Scientist: The target is the ferredoxin subunit of 3-phenylpropionate/trans-cinnamate dioxygenase from Actinomycetes.

Its sequence is: MTGISGNDGSSTGIRVASVDDIPEGEGIAISSDITGTEDDIAILRDDDGTCWALNDTCTHETASLAEGWVEDGDVECPLHSSRFNLRTGKVDGLPATRDTVPHRVEVRDGEVYLFPGERP

The starting minibinder is: SFYREAERFLERRDDSRQRVLNAFAMIDRALENFNPEQEDRARRRLEKLIERIERIMAEDPTFSREEKRRILRLIREAEREFERLLRQ

The predicted pose of the binder on its target:
């Protein structure tokens, strides 16, 4: 291990889930204890099967995006329907006005690898 | 509301039961905001919430038989309410 010991996921990624454990249109939250980030990170599987990652906490109110609606390239917050673009984290729908943070994800042999802090 | 009905019998305060309560709250909002011009979307969303609830019950062995029975009854009631909204 070089650089930051134990928490450097940028070179190899963190294996966080099997793709088969995340239904299309659903998400799972990965604990910040695993990711090394301030917020939990949501792994979100769009209805075309592609996996994405955003900070789990909605920027409008405290709600988990992993519990929201993942459809058509967006996630919709379960509380007040704020929408965020899965690839960019940018707000696509009110009431949220602050973008969230996207993280790079790779799927290798059916396994989801998370790269916290890296842009997709 | 389905959330409040579920809250009355889901007495444990653990992650699985909170996730079930959250799903019923989302069902409540979906039914309250029902838009007949978006019937297909509304149906898909209700079906996914029901599947989520059923998955949580299947994965957590601490749900009692009685809790599962009551949850399944609420699911059927939510489905009936959705069908009523479609017919209006």
């Amino acid at each position: 291990m070089t650089g930051i010991s134990g928490n450097d996921g940028s070179s190899t990624g963190i294996r966080v889930a099997s793709v088969d454990d995340i239904p299309e249109g659903e998400g799972i939250a990965i604990s910040s204890d695993i990711t090394g980030t301030e917020d939990d990170i949501a792994i979100l599987r769009d209805d075309d099967g592609t996996c994405w990652a955003l900070n789990d906490t909605c920027t409008h109110e405290t709600a988990s995006l992993a519990e929201g609606w993942v459809e058509d390239g967006d996630v919709e917050c379960p509380l007040h329907s704020s929408r965020f673009n899965l690839r960019t984290g940018k707000v696509d729908g009110l009431p949220a006005t602050r973008d969230t943070v996207p993280h790079r994800v790779e799927v290798r042999d059916g396994e989801v690898y998370l790269f916290p802090g890296e842009r997709p | 509301s389905f959330y409040r009905e579920a809250e009355r019998f889901l007495e444990r305060r653990d992650d699985s039961r909170q996730r079930v309560l959250n799903a019923f709250a989302m069902i409540d909002r979906a039914l309250e905001n029902f838009n007949p011009e978006q019937e297909d979307r509304a149906r898909r969303r209700l079906e996914k919430l029901i599947e989520r609830i059923e998955r949580i019950m299947a994965e957590d062995p601490t749900f009692s038989r009685e809790e599962k029975r009551r949850i399944l009854r609420l699911i059927r009631e939510a489905e009936r309410e959705f069908e009523r909204l479609l017919r209006q």

All structures and binding effects here are computed, not measured.

The first step is L49->F, in the binder's helix 3. What happens?

Colleague: Predicted binding is weaker, so the starting design remains the parent. L49 rests against the target's W69, and with phenylalanine there is no reliable bound pose. The larger, stiffer ring may fit poorly beside the tryptophan.

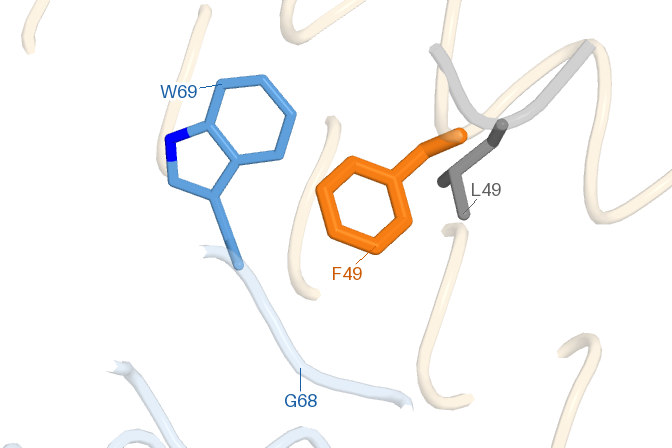
L49->F near target G68 and W69, with the old side chain gray, the new one orange and target residues blue. In every panel, a dashed line is a polar contact in that particular model; only those that persist from model to model count as bonds in the text.

Scientist: What about M26->L, in helix 2?

Colleague: That is a poorer predicted binder, and the change is dropped. Methionine lies against target W69 and P78, while the leucine variant cannot be placed with confidence. Both side chains are hydrophobic, and the contacts don't explain the loss.

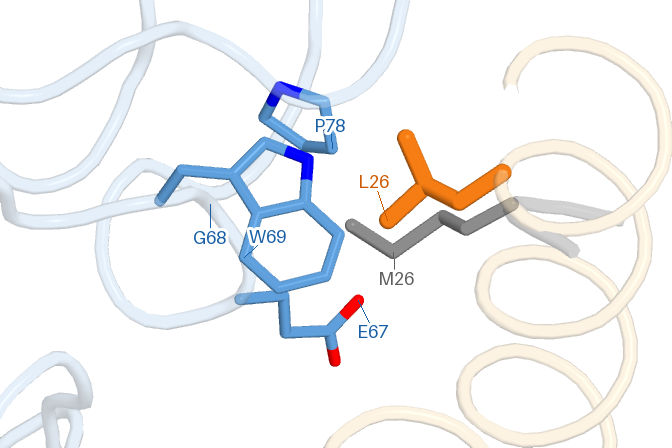
M26->L beside target E67, G68, W69 and P78.

Scientist: And R52->H, in helix 3?

Colleague: Predicted binding is much weaker, so arginine stays. R52 forms a salt bridge with target E26 and lies along target E67, hydrogen-bonding to its backbone. The variant's placement is uncertain, but histidine, shorter and mostly uncharged, probably cannot supply the same reach or charge.

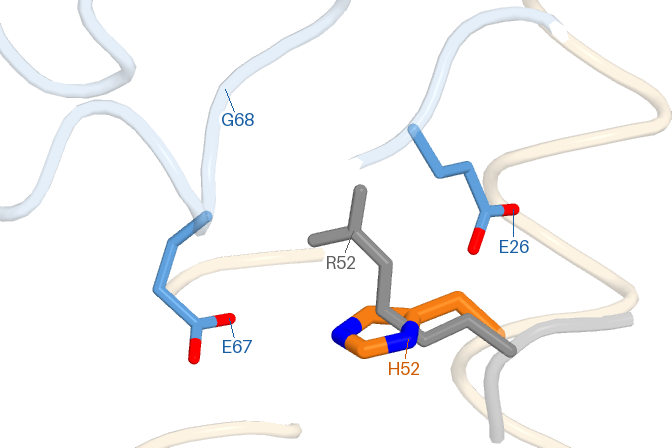
R52->H with target E26, E67 and G68.

Scientist: How does R45->K, in the same helix, fare?

Colleague: It makes a better predicted binder and becomes the parent. Arginine touches target W69 and pairs with target E71 and E76; lysine keeps W69 and E76 but gives up E71. In the binder's helix 2, R19 now meets target E67, M26 reaches target G68, and N22 trades its hydrogen bond to E67 for contact with target P78. Perhaps the slimmer charged group lets that helix settle more snugly.

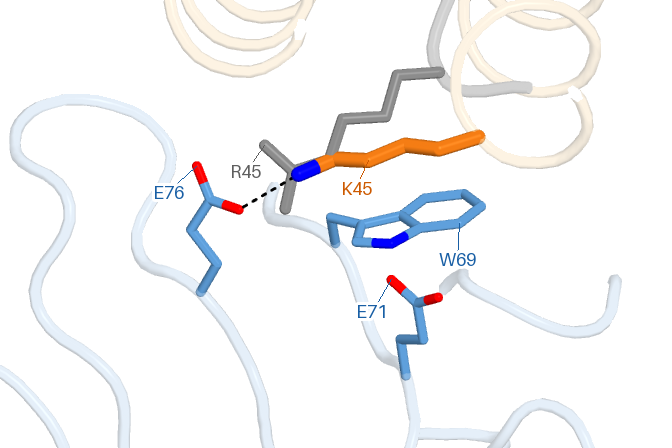
R45->K alongside target W69, E71 and E76.

Scientist: From that parent, what does R19->Q in helix 2 do?

Colleague: It leaves predicted binding far weaker and is not kept. R19 lies against target E67 and forms a salt bridge with it. Glutamine gives no dependable pose, and the likely cost is the positive charge facing this acidic surface.

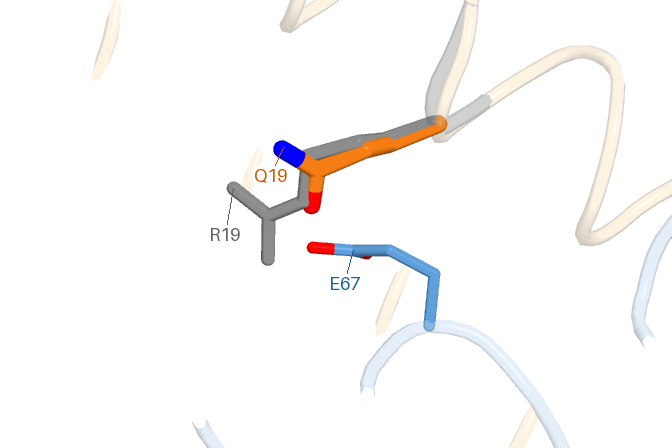
R19->Q near target E67, with the variant laid onto the parent's pose.

Scientist: What comes of K45->V, in helix 3?

Colleague: A much poorer predicted binder, so lysine stays. Its long chain can lean on target W69 while its charged tip pairs with target E76. The variant has no clear pose, but short, uncharged valine presumably cannot do both jobs, as lysine and arginine do.

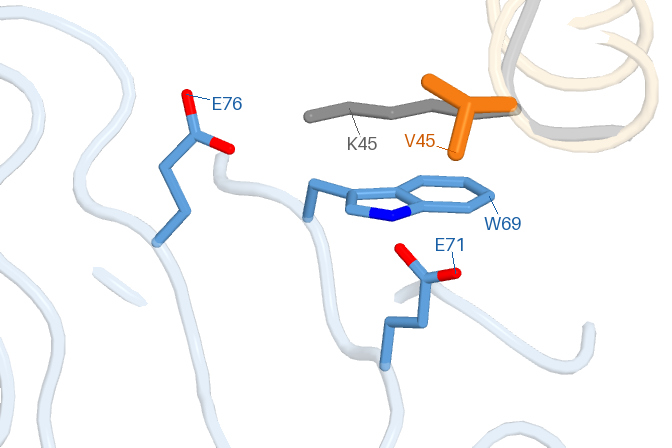
K45->V overlaid on the parent's pose, with target W69, E71 and E76.

Scientist: And L49->V, a turn further along?

Colleague: Predicted binding is far weaker, and leucine is retained. In this parent L49 only grazes target W69, and the valine variant has no trustworthy pose, so the contacts don't account for so large a loss. Since phenylalanine also does worse, leucine's shape may matter; valine is also less favorable in helices.

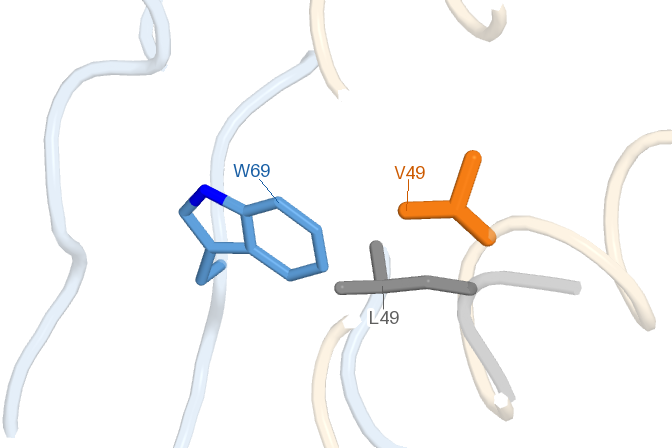
L49->V next to target W69.

Scientist: What about K45->L/R52->M/R55->K, all in helix 3?

Colleague: Together they give a far poorer predicted binder, and none is kept. In the parent, K45 engages target W69 and E76, R52 and R55 pair with target E26, and R52 hydrogen-bonds to the target backbone at G25, E67 and G68. No convincing pose emerges for the variant. Leucine and methionine side chains cannot make those polar interactions, which may explain it, though the step doesn't isolate any change.

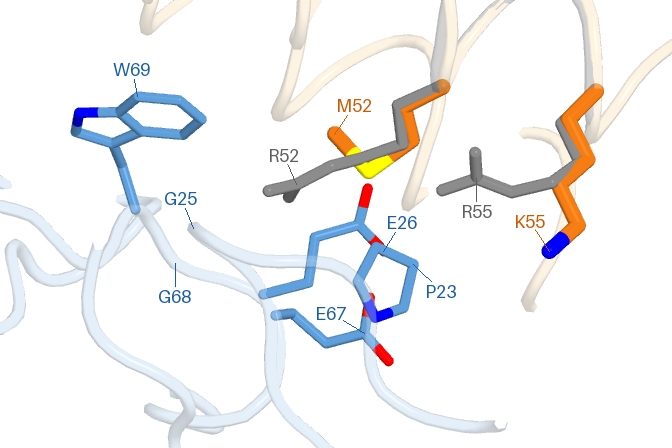
R52->M and R55->K laid onto the parent's pose, near target residues including E26, E67 and W69.

Scientist: Next is M26->L/R29->P/K48->Q, spanning helices 2 and 3. What is the result?

Colleague: Predicted binding is much weaker, and the parent stands. M26 sits against target G68, W69 and P78, and K48 against W69. R29 pairs with target E76, hydrogen-bonds to the backbone of target C77 and P78, and touches target S81. The variant's position is unresolved. Proline could both remove those interactions and distort helix 2, but the other changes may contribute.

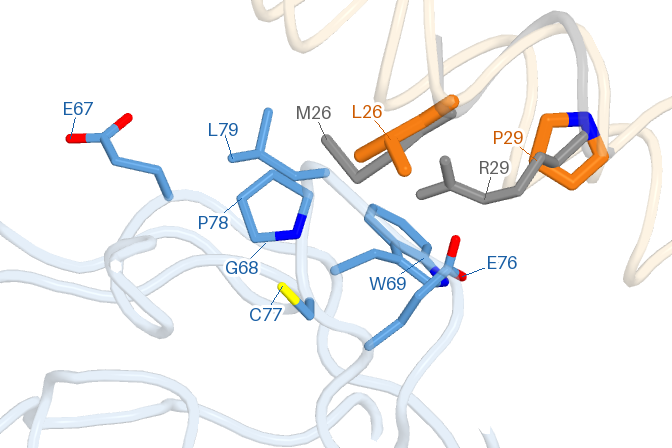
R29->P and M26->L superimposed on the parent's pose, with target residues including W69, E76, C77 and P78.

Scientist: What does M26->L do alone, now that the parent carries K45?

Colleague: Predicted binding is stronger, and this becomes the parent. Leucine keeps methionine's contacts with target G68, W69 and P78 and adds E76, while binder N22 comes to rest against target E67. Its branched shape may fill this patch better. The same change is unfavorable with binder R45, so its value depends on position 45, perhaps through how the helices sit on the target.

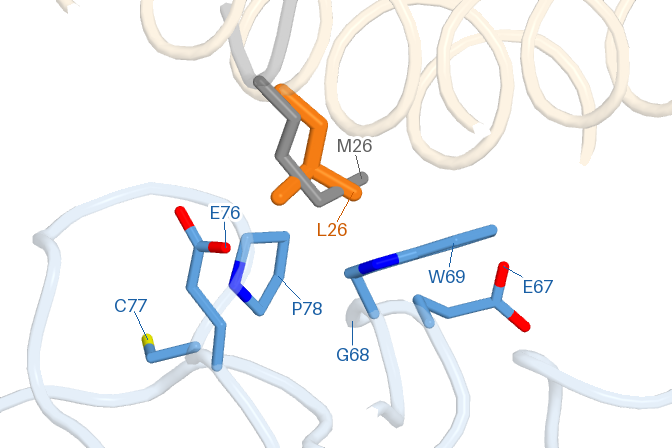
M26->L among target residues including G68, W69, E76 and P78.

Scientist: And the binder's K68->R, in helix 4?

Colleague: Predicted binding is about the same, so the change is not carried forward. Neither side chain contacts the target consistently, and the charge is preserved.

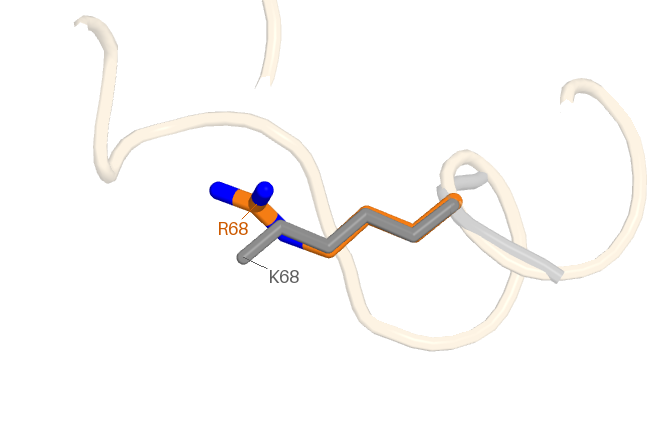
Binder K68->R, with no target residue close enough to draw.

Scientist: How about R29->N, in helix 2?

Colleague: It is a comparable predicted binder, and the parent keeps arginine. The salt bridge to target E76 and the backbone hydrogen bonds to target C77 and P78 give way to a hydrogen bond with target S81. Arginine's network thus seems replaceable, perhaps because immobilizing and desolvating a long charged chain offsets much of its benefit.

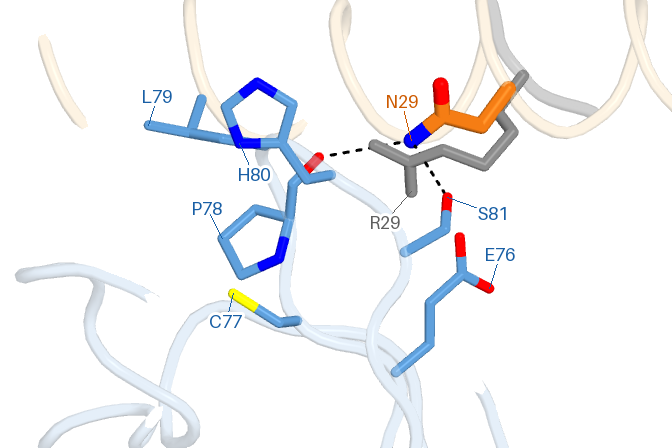
R29->N beside the target stretch from E76 to S81.

Scientist: What happens with L10->F/Q18->R/R29->N, the first in a loop and the others in helix 2?

Colleague: That is a better predicted binder, and all three enter the parent. Binder position 10 has no lasting target contact before or after. Q18 only brushes target L79, whereas R18 forms a salt bridge with target E67. N29 replaces arginine's network with hydrogen bonds to target S81 and the P78 backbone. Meanwhile binder R19 loses its salt bridge to E67, and binder N22 hydrogen-bonds to that glutamate instead of leaning on it. R18 is a plausible source of the gain, since N29 alone is neutral, but no variant separates it from F10 or a joint effect.

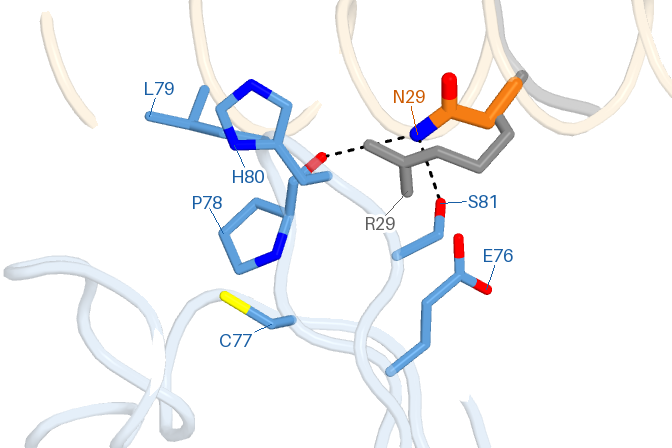
R29->N with target residues including E76, P78 and S81.

Scientist: What does N22->Q, also in helix 2, give?

Colleague: Weaker predicted binding, so asparagine stays. Both amides hydrogen-bond to target E67 and touch target P78, leaving the difference unexplained by contacts. Glutamine's extra flexibility may cost something without adding an interaction.

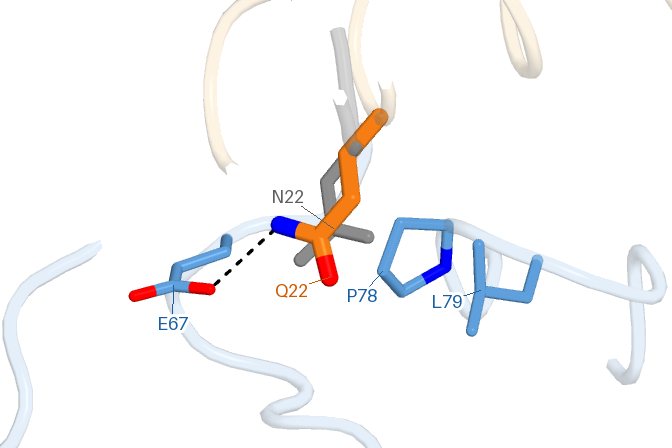
N22->Q near target E67, P78 and L79.

Scientist: And the binder's L72->R, in helix 4?

Colleague: Predicted binding is essentially unchanged, and the parent stays as it is. Neither residue holds a steady contact with the target, which suggests that extra positive charge does little without a partner.

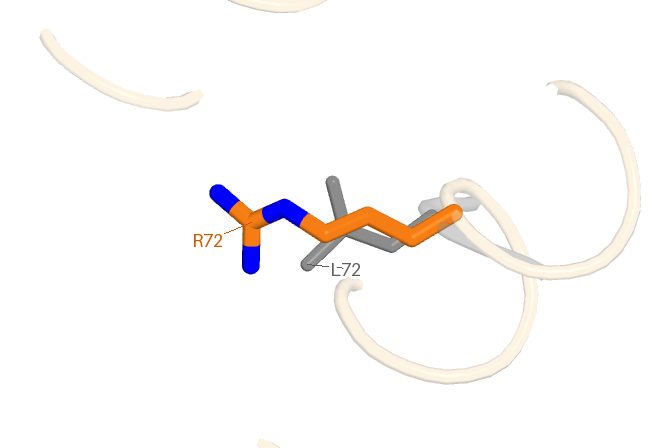
Binder L72->R, with no target residue near enough to be shown.

Scientist: What about K48->E, in helix 3?

Colleague: It is a much poorer predicted binder and is set aside. Lysine and glutamate both lie against target W69, so that contact doesn't explain it. Repulsion is the likely cause, as the change puts a negative charge against a face rich in glutamates.

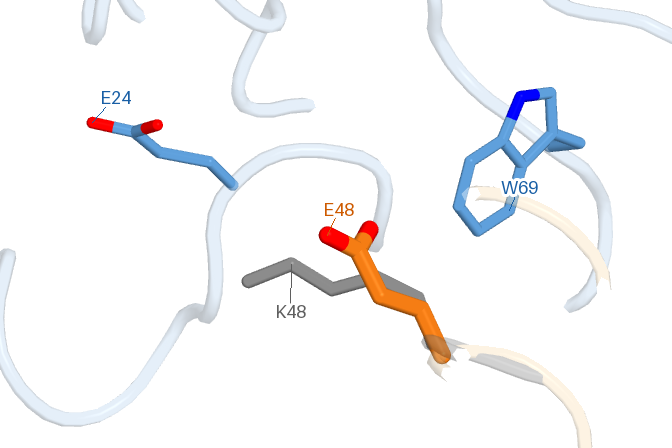
K48->E with target E24 and W69.

Scientist: How does R18->I/R41->L/K45->V, across helices 2 and 3, turn out?

Colleague: Predicted binding is far weaker, and the parent is retained. There, R18 pairs with target E67, R41 with target E71 and D72, and K45 with target E76 while touching W69. The hydrophobic replacements cannot form salt bridges, and the variant has no reliable pose. K45->V alone causes a large loss in an earlier parent and may suffice here, so the cost of the other two is unknown.

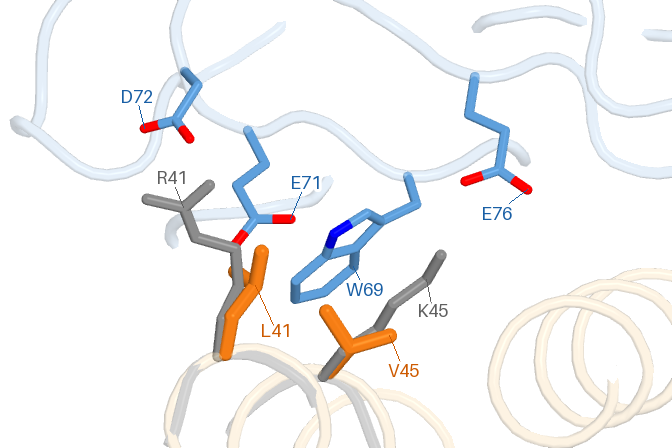
K45->V and R41->L laid onto the parent's pose, near target W69, E71, D72 and E76.

Scientist: Which design is best overall?

Colleague: The one carrying L10->F/Q18->R/M26->L/R29->N/R45->K. It is a far better predicted binder than the start, and its interface is modelled with confidence.

Its sequence is: SFYREAERFFERRDDSRRRVLNAFALIDNALENFNPEQEDRARRKLEKLIERIERIMAEDPTFSREEKRRILRLIREAEREFERLLRQ

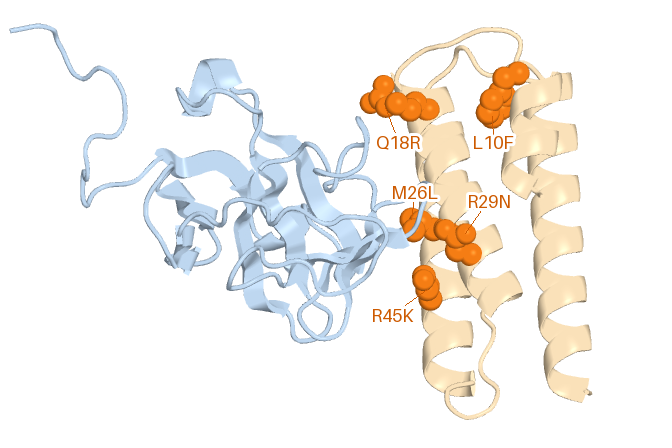
The whole final complex, with the target pale blue, the binder pale orange and side chains that differ from the start as orange spheres.

Scientist: So what does this target want from a binder?

Colleague: The predictions favor two helices covering the target's W69 and P78, with positive side chains reaching the surrounding acids. At the center, binder position 49 prefers leucine to phenylalanine or valine, and position 26 prefers leucine once 45 is lysine. Lysines at 45 and 48 offer both a carbon chain against W69 and a positive tip.

Around them, arginine is favored at binder position 52, for target E26 and nearby backbone, and at 19, beside target E67. Binder R18, R41 and R55 also make modelled salt bridges, though none is tested alone. Asparagine suits binder position 22 better than glutamine, and at 29 it serves about as well as arginine.

The predictions argue against neutral replacements at binder positions 19, 45 and 52, a negative charge at 48, and probably proline within helix 2. The helix 4 changes make little difference, and a change at the interface is best judged in the parent that will carry it.